Mutating a minibinder against antibiotic biosynthesis monooxygenase

The target is antibiotic biosynthesis monooxygenase from Proteiniphilum sp. X52.

Target sequence: MAEIEVHSEQLEAYLAAAKEIQQKSLAEEPGVLCLFATQMKEDNNSFRILEIYASQEAYQHHIQTAHFQKYKQGTLHMVKSLKLQDLTPLDRETMKSIFKRMK

Starting binder: SIQELIEVAKAFQESLRPAMGGVELPKEQVISNLKINRLLSKGFVEDLDEYDELVEEAENAESDEEAMEKAIDALEKLIELLEENQ

Structure prediction before any mutation:
Amino acid sequence: MAEIEVHSEQLEAYLAAAKEIQQKSLAEEPGVLCLFATQMKEDNNSFRILEIYASQEAYQHHIQTAHFQKYKQGTLHMVKSLKLQDLTPLDRETMKSIFKRMK
Amino acid sequence: SIQELIEVAKAFQESLRPAMGGVELPKEQVISNLKINRLLSKGFVEDLDEYDELVEEAENAESDEEAMEKAIDALEKLIELLEENQ
């Protein structure tokens, strides 16, 4: 999971960049299972992004793609703070069903 | 693709400009990104010697301002090289 805070003057540009990487990653990388981005209701500059990869190899491929690097390098000046946390899914079968319901 | 790498380099170069607050960025992250862009470009550009010299100058710069200027120069050279191989 990524916890991101952006500078308020960069919010609109960040949202555009985040949308682009999300769309390209899901369209081009079958190993990217989930990029679920949420914005905090009481702090518009703070985001929580749940990331799910099919494997460690899929993650390593993702961070080496041009679209990831365009996002990461192009938003470097927009990000006030970043925290990355490794998480273990508790119930993989229920997680699969969640995305099937979203049409 | 070469076009995607050009877009990466241009996006990064723009984030480094003084109007975008580039001087305040962590130098280590900037140098790391220059080295990542080298790795991604290796298969498309035969000669990266000039790029590598500019990256080394940025890495060895005495001030953050000089480091960012050299990083911008390095990215300009990389963009030129990628465009020549497009």
């Amino acid at each position: 999971m990524a916890e991101i805070e952006v500078h308020s003057e960069q919010l609109e540009a960040y949202l555009a960049a985040a949308k682009e990487i999300q769309q390209k990653s899901l369209a081009e990388e079958p190993g990217v299972l989930c990029l679920f981005a949420t914005q905090m209701k009481e702090d518009n500059n703070s985001f929580r992004i749940l990331e799910i990869y099919a494997s460690q190899e899929a993650y390593q491929h993702h961070i080496q793609t041009a679209h990831f690097q365009k996002y990461k390098q192009g938003t470097l000046h927009m990000v006030k703070s970043l925290k990355l946390q490794d998480l273990t899914p508790l119930d993989r079968e229920t997680m699969k069903s969640i995305f099937k319901r979203m049409k | 693709s070469i076009q995607e790498l050009i877009e990466v380099a241009k996006a990064f170069q723009e984030s480094l400009r003084p109007a975008m607050g580039g001087v305040e960025l962590p130098k280590e992250q900037v140098i790391s990104n220059l080295k990542i862009n080298r790795l991604l470009s290796k298969g498309f550009v035969e000669d990266l010697d000039e790029y590598d010299e500019l990256v080394e100058e940025a890495e060895n710069a005495e001030s953050d301002e000089e480091a960012m200027e050299k990083a911008i120069d390095a990215l300009e050279k990389l963009i030129e090289l990628l465009e020549e191989n497009q």

Every structure and every change in binding described here is a computer prediction rather than an experimental observation.

Problem. Step 1 is Asn37→Ser, in the binder's second helix, where the asparagine hydrogen-bonds to the target's Gln73. What does a shorter polar side chain do here?

Solution. Computed binding goes down sharply, and the complex has no reliable predicted arrangement. Serine can form hydrogen bonds, but it probably cannot reach Gln73 from this position. The starting design remains the running best.

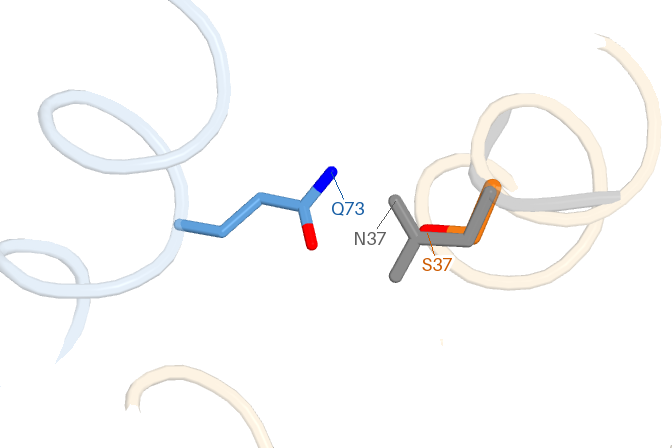
Asn37→Ser on the earlier pose beside target Gln73, with the old side chain gray, the new one orange and the target blue. These views use one predicted model apiece and draw its polar contacts as dashes; the text counts only contacts that most of the models share.

Problem. Step 2 is Glu7→Leu/Phe12→Leu/Asn37→Met. In the binder's first helix, Glu7 rests against target Lys70 and forms a salt bridge with it, while Phe12 lies against target Gln73. Asn37 hydrogen-bonds to that glutamine. How do three aliphatic replacements fare?

Solution. Computed binding falls steeply, with no dependable placement of the binder, and the mutations are dropped. A charge pair, an aromatic ring and a hydrogen-bonding amide disappear together, and any of these losses could be responsible.

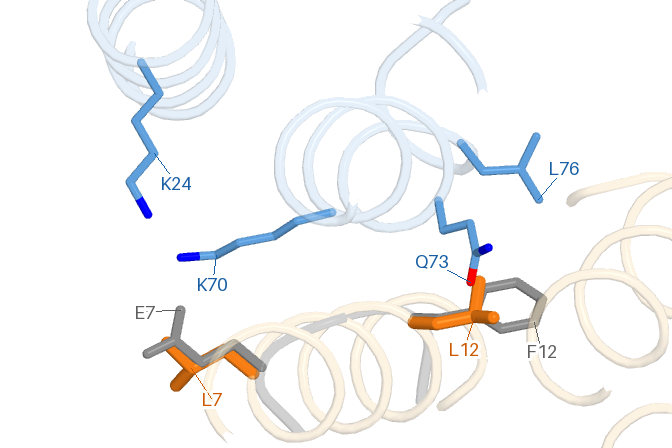
Phe12→Leu and Glu7→Leu on the earlier pose, with target Lys24, Lys70, Gln73 and Leu76.

Problem. Step 3 is Glu7→Gly/Gln29→Pro. Glu7 pairs with target Lys70, and Gln29, in the binder's second helix, leans on target Leu76. What follows?

Solution. There is a large drop in computed binding, and the binder's position becomes uncertain. Glycine cannot form the salt bridge, and both glycine and proline tend to destabilize helices, so the scaffold may suffer along with the contacts. Neither is kept.

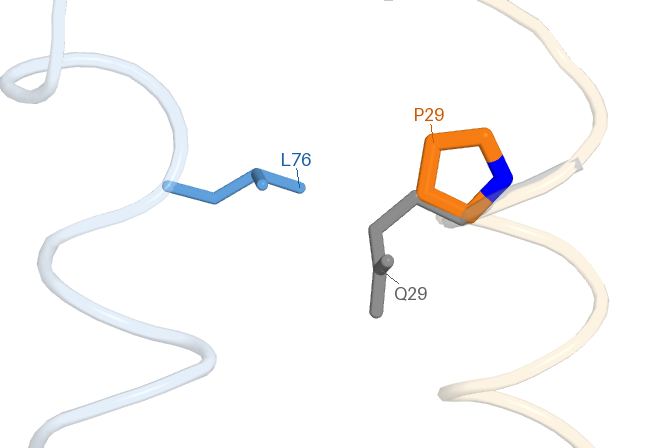
Gln29→Pro on the earlier pose, with target Leu76.

Problem. Step 4 is Ala11→Met/Ser15→Arg, both in the binder's first helix. Ala11 grazes target Lys70 and Gly74. Ser15 hydrogen-bonds to the backbone of target Gln73 and sits against His77. What happens with longer side chains?

Solution. Computed binding goes far down, leaving no trustworthy model of the complex. These small residues lie close to the target helix, so one or both replacements probably crowd it. The starting design stays.

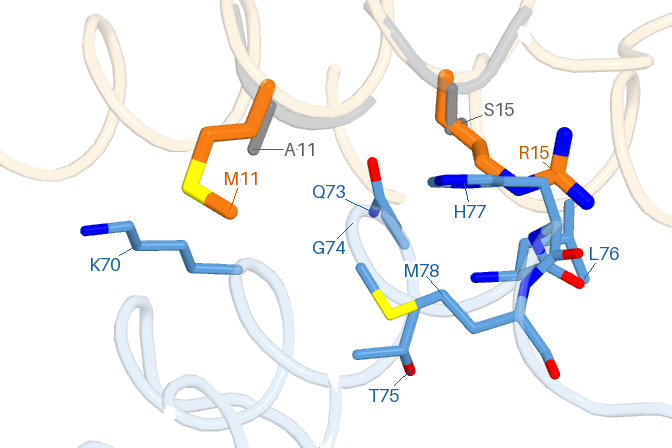
Ser15→Arg and Ala11→Met on the earlier pose, with target Lys70 and Gln73 through Met78.

Problem. Step 5 is Leu25→Ile, in the loop after the binder's first helix. The leucine touches target Leu76 and His77. Does moving a side-chain branch matter?

Solution. Computed binding goes up, and this becomes the running best. Ile25 keeps Leu76 but lets go of His77. Meanwhile binder Phe12 reaches target Leu76, and binder Ser15 gains a hydrogen bond to His77. The new shape may let its neighbours settle more snugly against the target.

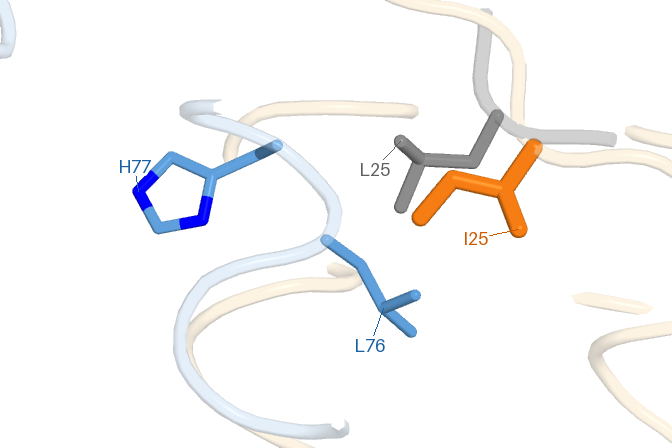
Leu25→Ile, with target Leu76 and His77.

Problem. Step 6 is Pro18→Thr/Val23→Tyr/Ser32→Asp. Pro18, late in the binder's first helix, rests on target His77. Neither Val23 in the loop nor Ser32 in the second helix has a lasting target contact. Which way does this go?

Solution. Computed binding rises, and all three mutations join the running best. Thr18 still touches His77, and Asp32 stays clear of the target. Tyr23 lies against target His7 and hydrogen-bonds to Glu9, extending the interface with both a ring and a hydroxyl. That is a plausible source of the gain, though it is not isolated.

Elsewhere, binder Ile25 picks up His77, and binder Glu4 moves away from the like-charged target Glu28. Binder Glu7 loses its packing against Lys70, and Ser15 its bond to the Gln73 backbone.

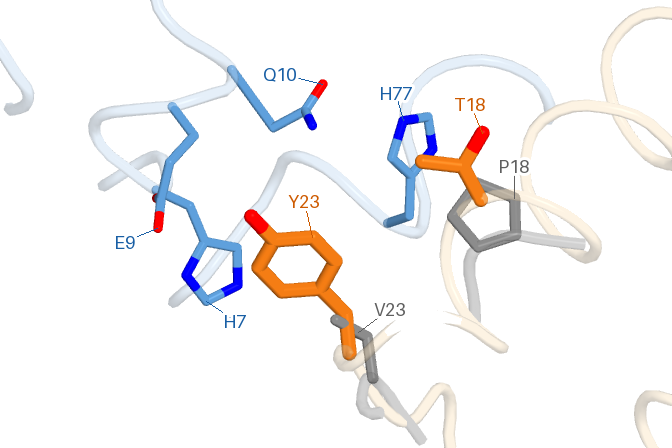
Val23→Tyr and Pro18→Thr, with target His7, Glu9, Gln10 and His77.

Problem. Step 7 is Ala19→Asn/Tyr23→Gln. Binder Ala19, in the first helix, only brushes target His77, while Tyr23 engages target His7 and Glu9. What do two amides bring?

Solution. Computed binding goes down, so both are discarded. Asn19 settles against His77, but Gln23 finds no stable partner. Binder Ser15 trades contacts with target Gly74 and His77 for its old bond to the Gln73 backbone, and binder Glu4 again nears target Glu28. The result fits a useful role for the tyrosine, although Asn19 may also disturb Ser15.

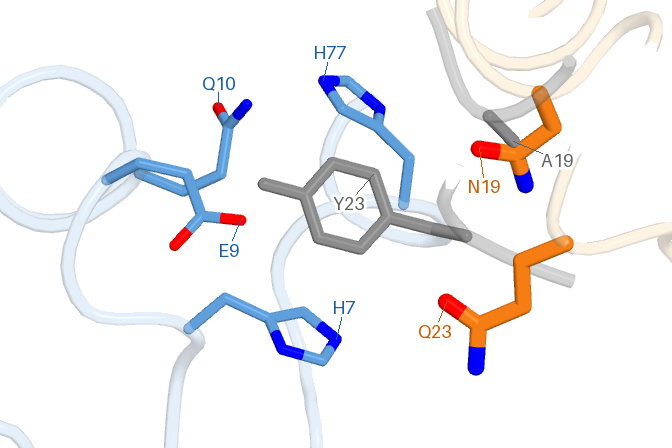
Tyr23→Gln and Ala19→Asn, with target His7, Glu9, Gln10 and His77.

Problem. Step 8 is Ala11→Ser/Thr18→Gln. Binder Ala11 lightly touches target Lys70, Gln73 and Gly74, and Thr18 rests on target His77. How does computed binding respond?

Solution. It stays about level, and the running best is unchanged. Ser11 hydrogen-bonds to the Lys70 backbone, and Gln18 keeps the His77 contact. Serine is apparently small enough to fit, but its new bond may only repay the cost of taking a hydroxyl out of water.

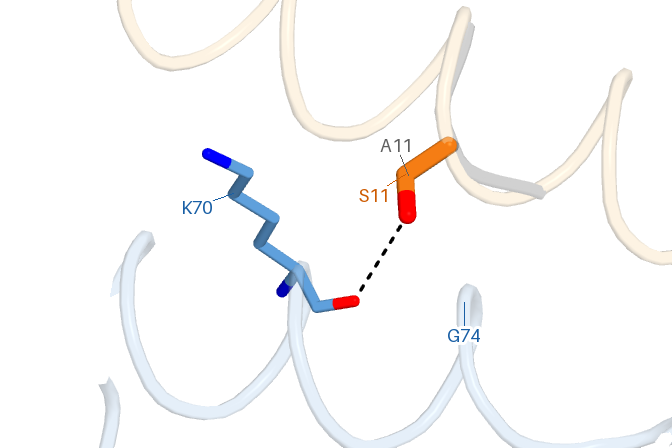
Ala11→Ser, with target Lys70 and Gly74.

Problem. Step 9 is Glu7→Trp/Phe12→Leu. Binder Glu7 now makes only slight contact with target Lys70, while Phe12 covers target Gln73 and Leu76. What comes of adding a ring at one position and removing one at the other?

Solution. Computed binding drops steeply, no convincing complex emerges, and the pair is set aside. Leucine may not fill the space the phenyl ring occupied. As in step 2, however, position 7 changes too, so Phe12 cannot be singled out.

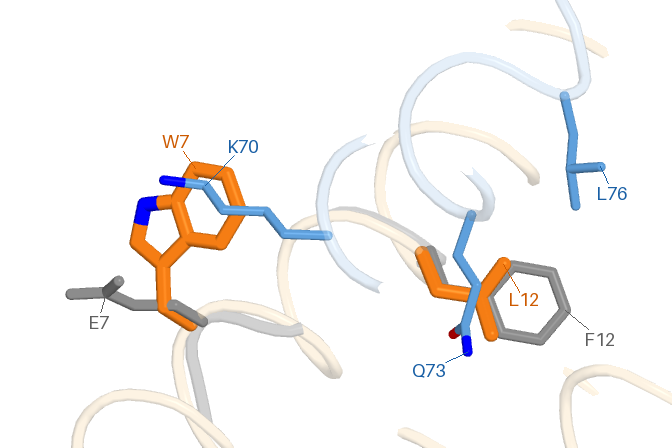
Phe12→Leu and Glu7→Trp on the earlier pose, with target Lys70, Gln73 and Leu76.

Problem. Step 10 is Val8→Met/Tyr23→Asp/Ile36→Val. Val8, in the binder's first helix, nestles among target Ala66, Gln69 and Lys70. Tyr23 meets target His7 and Glu9, and Ile36, in the second helix, touches target Gln69. What is the net effect?

Solution. Down goes computed binding, and none is retained. Met8 keeps Gln69 and Lys70 but loses Ala66, Val36 keeps Gln69, and Asp23 only skims His7. Binder Glu4 leaves Ala66 for a salt bridge with target Lys24, while binder Glu4 and Glu7 approach target Glu28 and Glu20, respectively. Lost packing and charge repulsion could both contribute, and aspartate is an unlikely partner for the acidic Glu9.

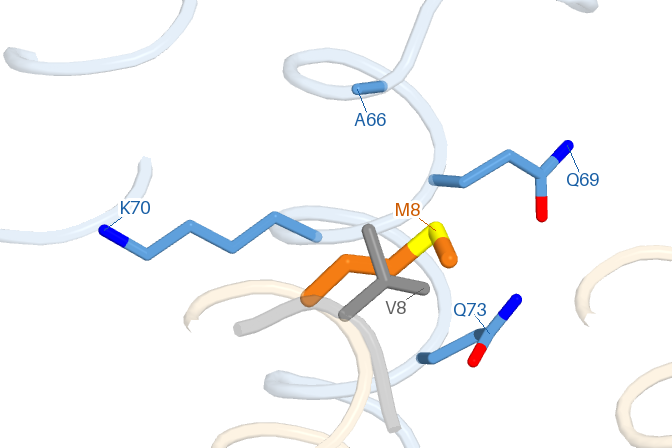
Val8→Met, with target Ala66, Gln69, Lys70 and Gln73.

Problem. Step 11 is Val8→Ser alone. How does a hydroxyl compare with the binder valine's packing against target Ala66, Gln69 and Lys70?

Solution. Computed binding goes down by a large margin, so valine stays. Ser8 still touches Lys70 and hydrogen-bonds to its backbone and to target Gln73, but loses Ala66 and Gln69. Binder Asn33 also gains a bond to Gln73, and binder Glu4 again sits near target Lys24 and Glu28. The likely lesson is that added hydrogen bonds cannot replace a well-fitted nonpolar side chain here.

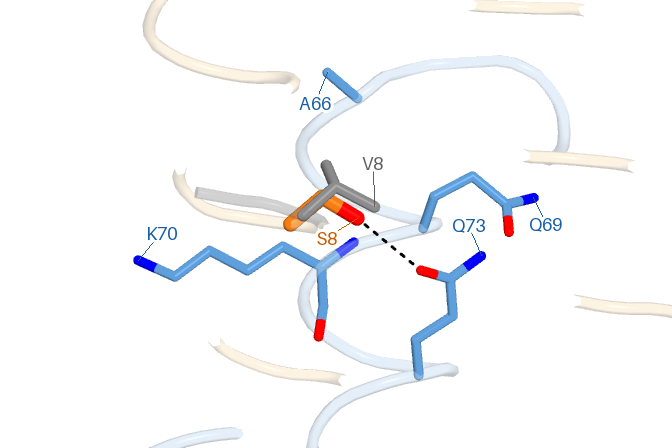
Val8→Ser, with target Ala66, Gln69, Lys70 and Gln73.

Problem. Step 12 is Ile36→Gln alone. The binder's isoleucine lies against target Gln69. What does a polar side chain do in its place?

Solution. Computed binding holds roughly steady, and the running best keeps isoleucine. Gln36 makes the same contact with Gln69, suggesting that this position does not depend on a hydrophobic side chain.

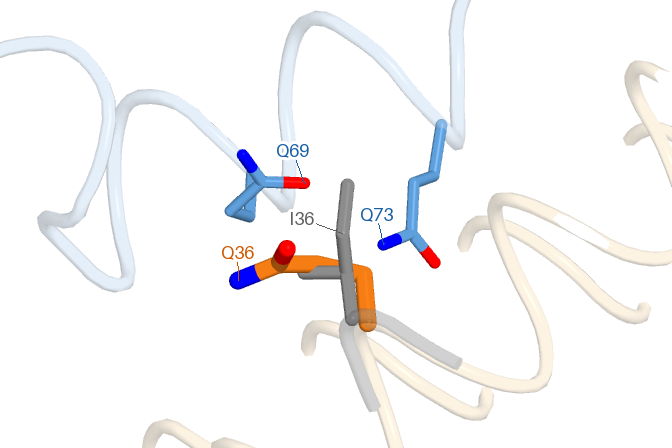
Ile36→Gln, with target Gln69 and Gln73.

Problem. Step 13 is Gly22→Lys/Leu40→His. Gly22, in the binder's loop, has no persistent target contact, and Leu40, in the second helix, rests on target Gln69. Where does this pair lead?

Solution. Computed binding goes up, and both mutations enter the running best. Lys22 has no regular partner on the target, and His40 merely grazes Gln64 and Gln69. The contacts do not explain the gain, and neither mutation can be credited alone.

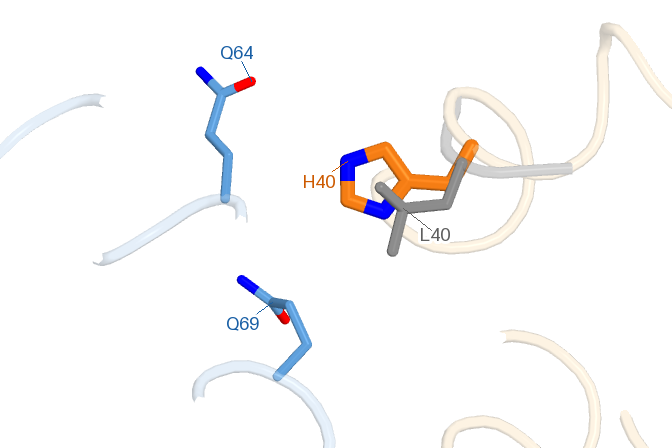
Leu40→His, with target Gln64 and Gln69.

Problem. Step 14 is Asn33→Gln/Ile36→Gln/Asn37→Asp, all in the binder's second helix. Asn33 lies against target Gln73, Ile36 now just brushes target Gln69 and Gln73, and Asn37 hydrogen-bonds to Gln73. How does this set fare?

Solution. Computed binding declines, and the set is dropped. Gln33 and Asp37 preserve the Gln73 contacts, Gln36 hydrogen-bonds to target Gln64, and binder His40 closes on Gln69. Nothing in these contacts accounts for the decline. Since Gln36 was tolerated earlier, suspicion falls on the longer side chain at 33 or the new charge at 37.

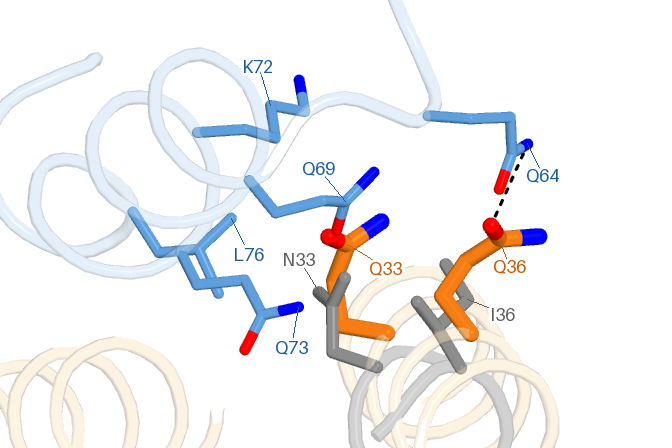
Asn33→Gln and Ile36→Gln, with target Gln64, Gln69, Lys72, Gln73 and Leu76.

Problem. Step 15 is Glu4→Gln/Glu7→Asp/Ile36→Val. In the binder's first helix, Glu4 touches target Ala66 and Glu7 forms a salt bridge with target Lys70. Ile36 skims target Gln69 and Gln73. What do three conservative swaps do?

Solution. Computed binding falls a long way, and the binder shifts on the target. Gln4 now touches target Leu33 and hydrogen-bonds to the backbone of target Ala54, Val36 meets target Leu26, and Asp7 has no stable partner. Aspartate may be too short to hold Lys70, though the other swaps could also unsettle the binder. The running best stands.

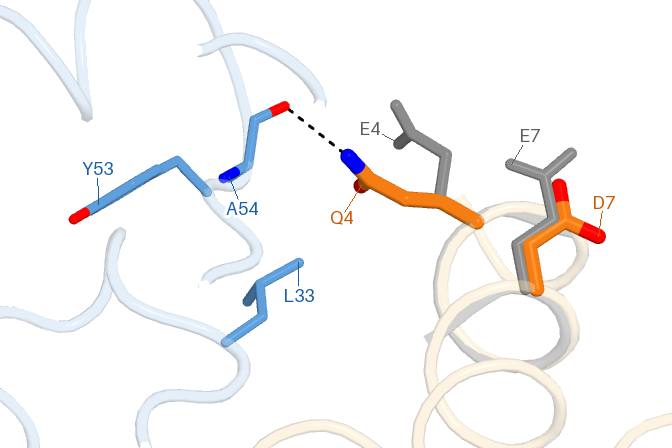
Glu4→Gln and Glu7→Asp, with the old binder laid onto the new pose beside target Leu33, Tyr53 and Ala54.

Problem. Step 16 is Val8→Asn/Ala11→Ser. Binder Val8 fits among target Ala66, Gln69 and Lys70, and Ala11 grazes target Lys70, Gln73 and Gly74. What results from polar side chains of similar size?

Solution. Computed binding goes down sharply, and neither is kept. Asn8 hydrogen-bonds to the Ala66 backbone and touches Lys70 but loses Gln69. Ser11 only brushes Gln73 and Gly74, while binder Asn33 gains a bond to Gln73. Ser11 was tolerated in step 8, so losing the valine is the likelier cause, echoing step 11.

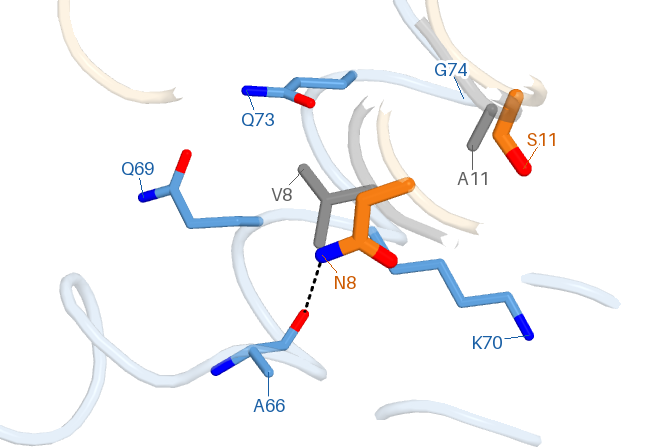
Val8→Asn and Ala11→Ser, with target Ala66, Gln69, Lys70, Gln73 and Gly74.

The overall best is the design from step 13, carrying Pro18→Thr/Gly22→Lys/Val23→Tyr/Leu25→Ile/Ser32→Asp/Leu40→His. Its computed binding is far above that of the start, and its interface is predicted with confidence.

Final binder: SIQELIEVAKAFQESLRTAMGKYEIPKEQVIDNLKINRLHSKGFVEDLDEYDELVEEAENAESDEEAMEKAIDALEKLIELLEENQ

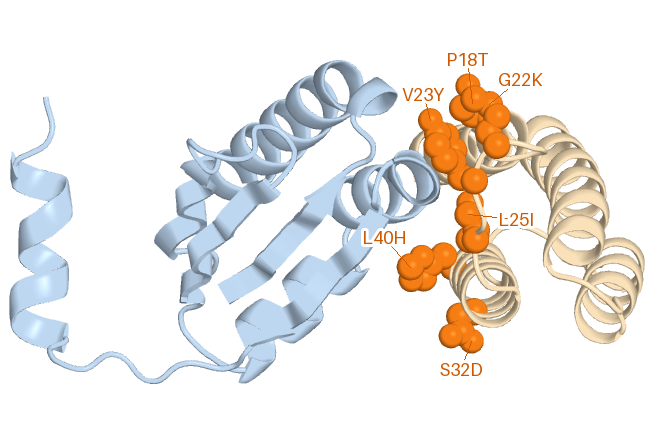
The final complex, with the target pale blue, the binder pale orange and the side chains that differ from the start as orange spheres.

The predictions favor a binder fitted closely along the target's helical stretch from Ala66 to His77. The clearest preferences, from single mutations, are a compact nonpolar valine at binder position 8, an asparagine at 37 that reaches target Gln73, and isoleucine over leucine at 25, beside target Leu76 and His77.

Combined mutations suggest keeping, on the binder, Glu7 for its salt bridge to target Lys70, the Phe12 ring against target Gln73 and Leu76, and small residues at 11 and 15, with Ser15 hydrogen-bonding to target His77. They also favor Tyr23, which in the final model spans target His7, Glu9, Gln10 and His77. Binder Glu4 on target Ala66 and binder Asn33 on target Gln73 complete the main contacts, while binder positions 18 and 36 appear more forgiving.

The predictions argue against polar residues at binder position 8 and, less firmly, against bulk at 11 and 15, glycine or proline within the contacting helices, and trading away the rings at 12 and 23. An extra hydrogen bond is not expected to make up for lost packing.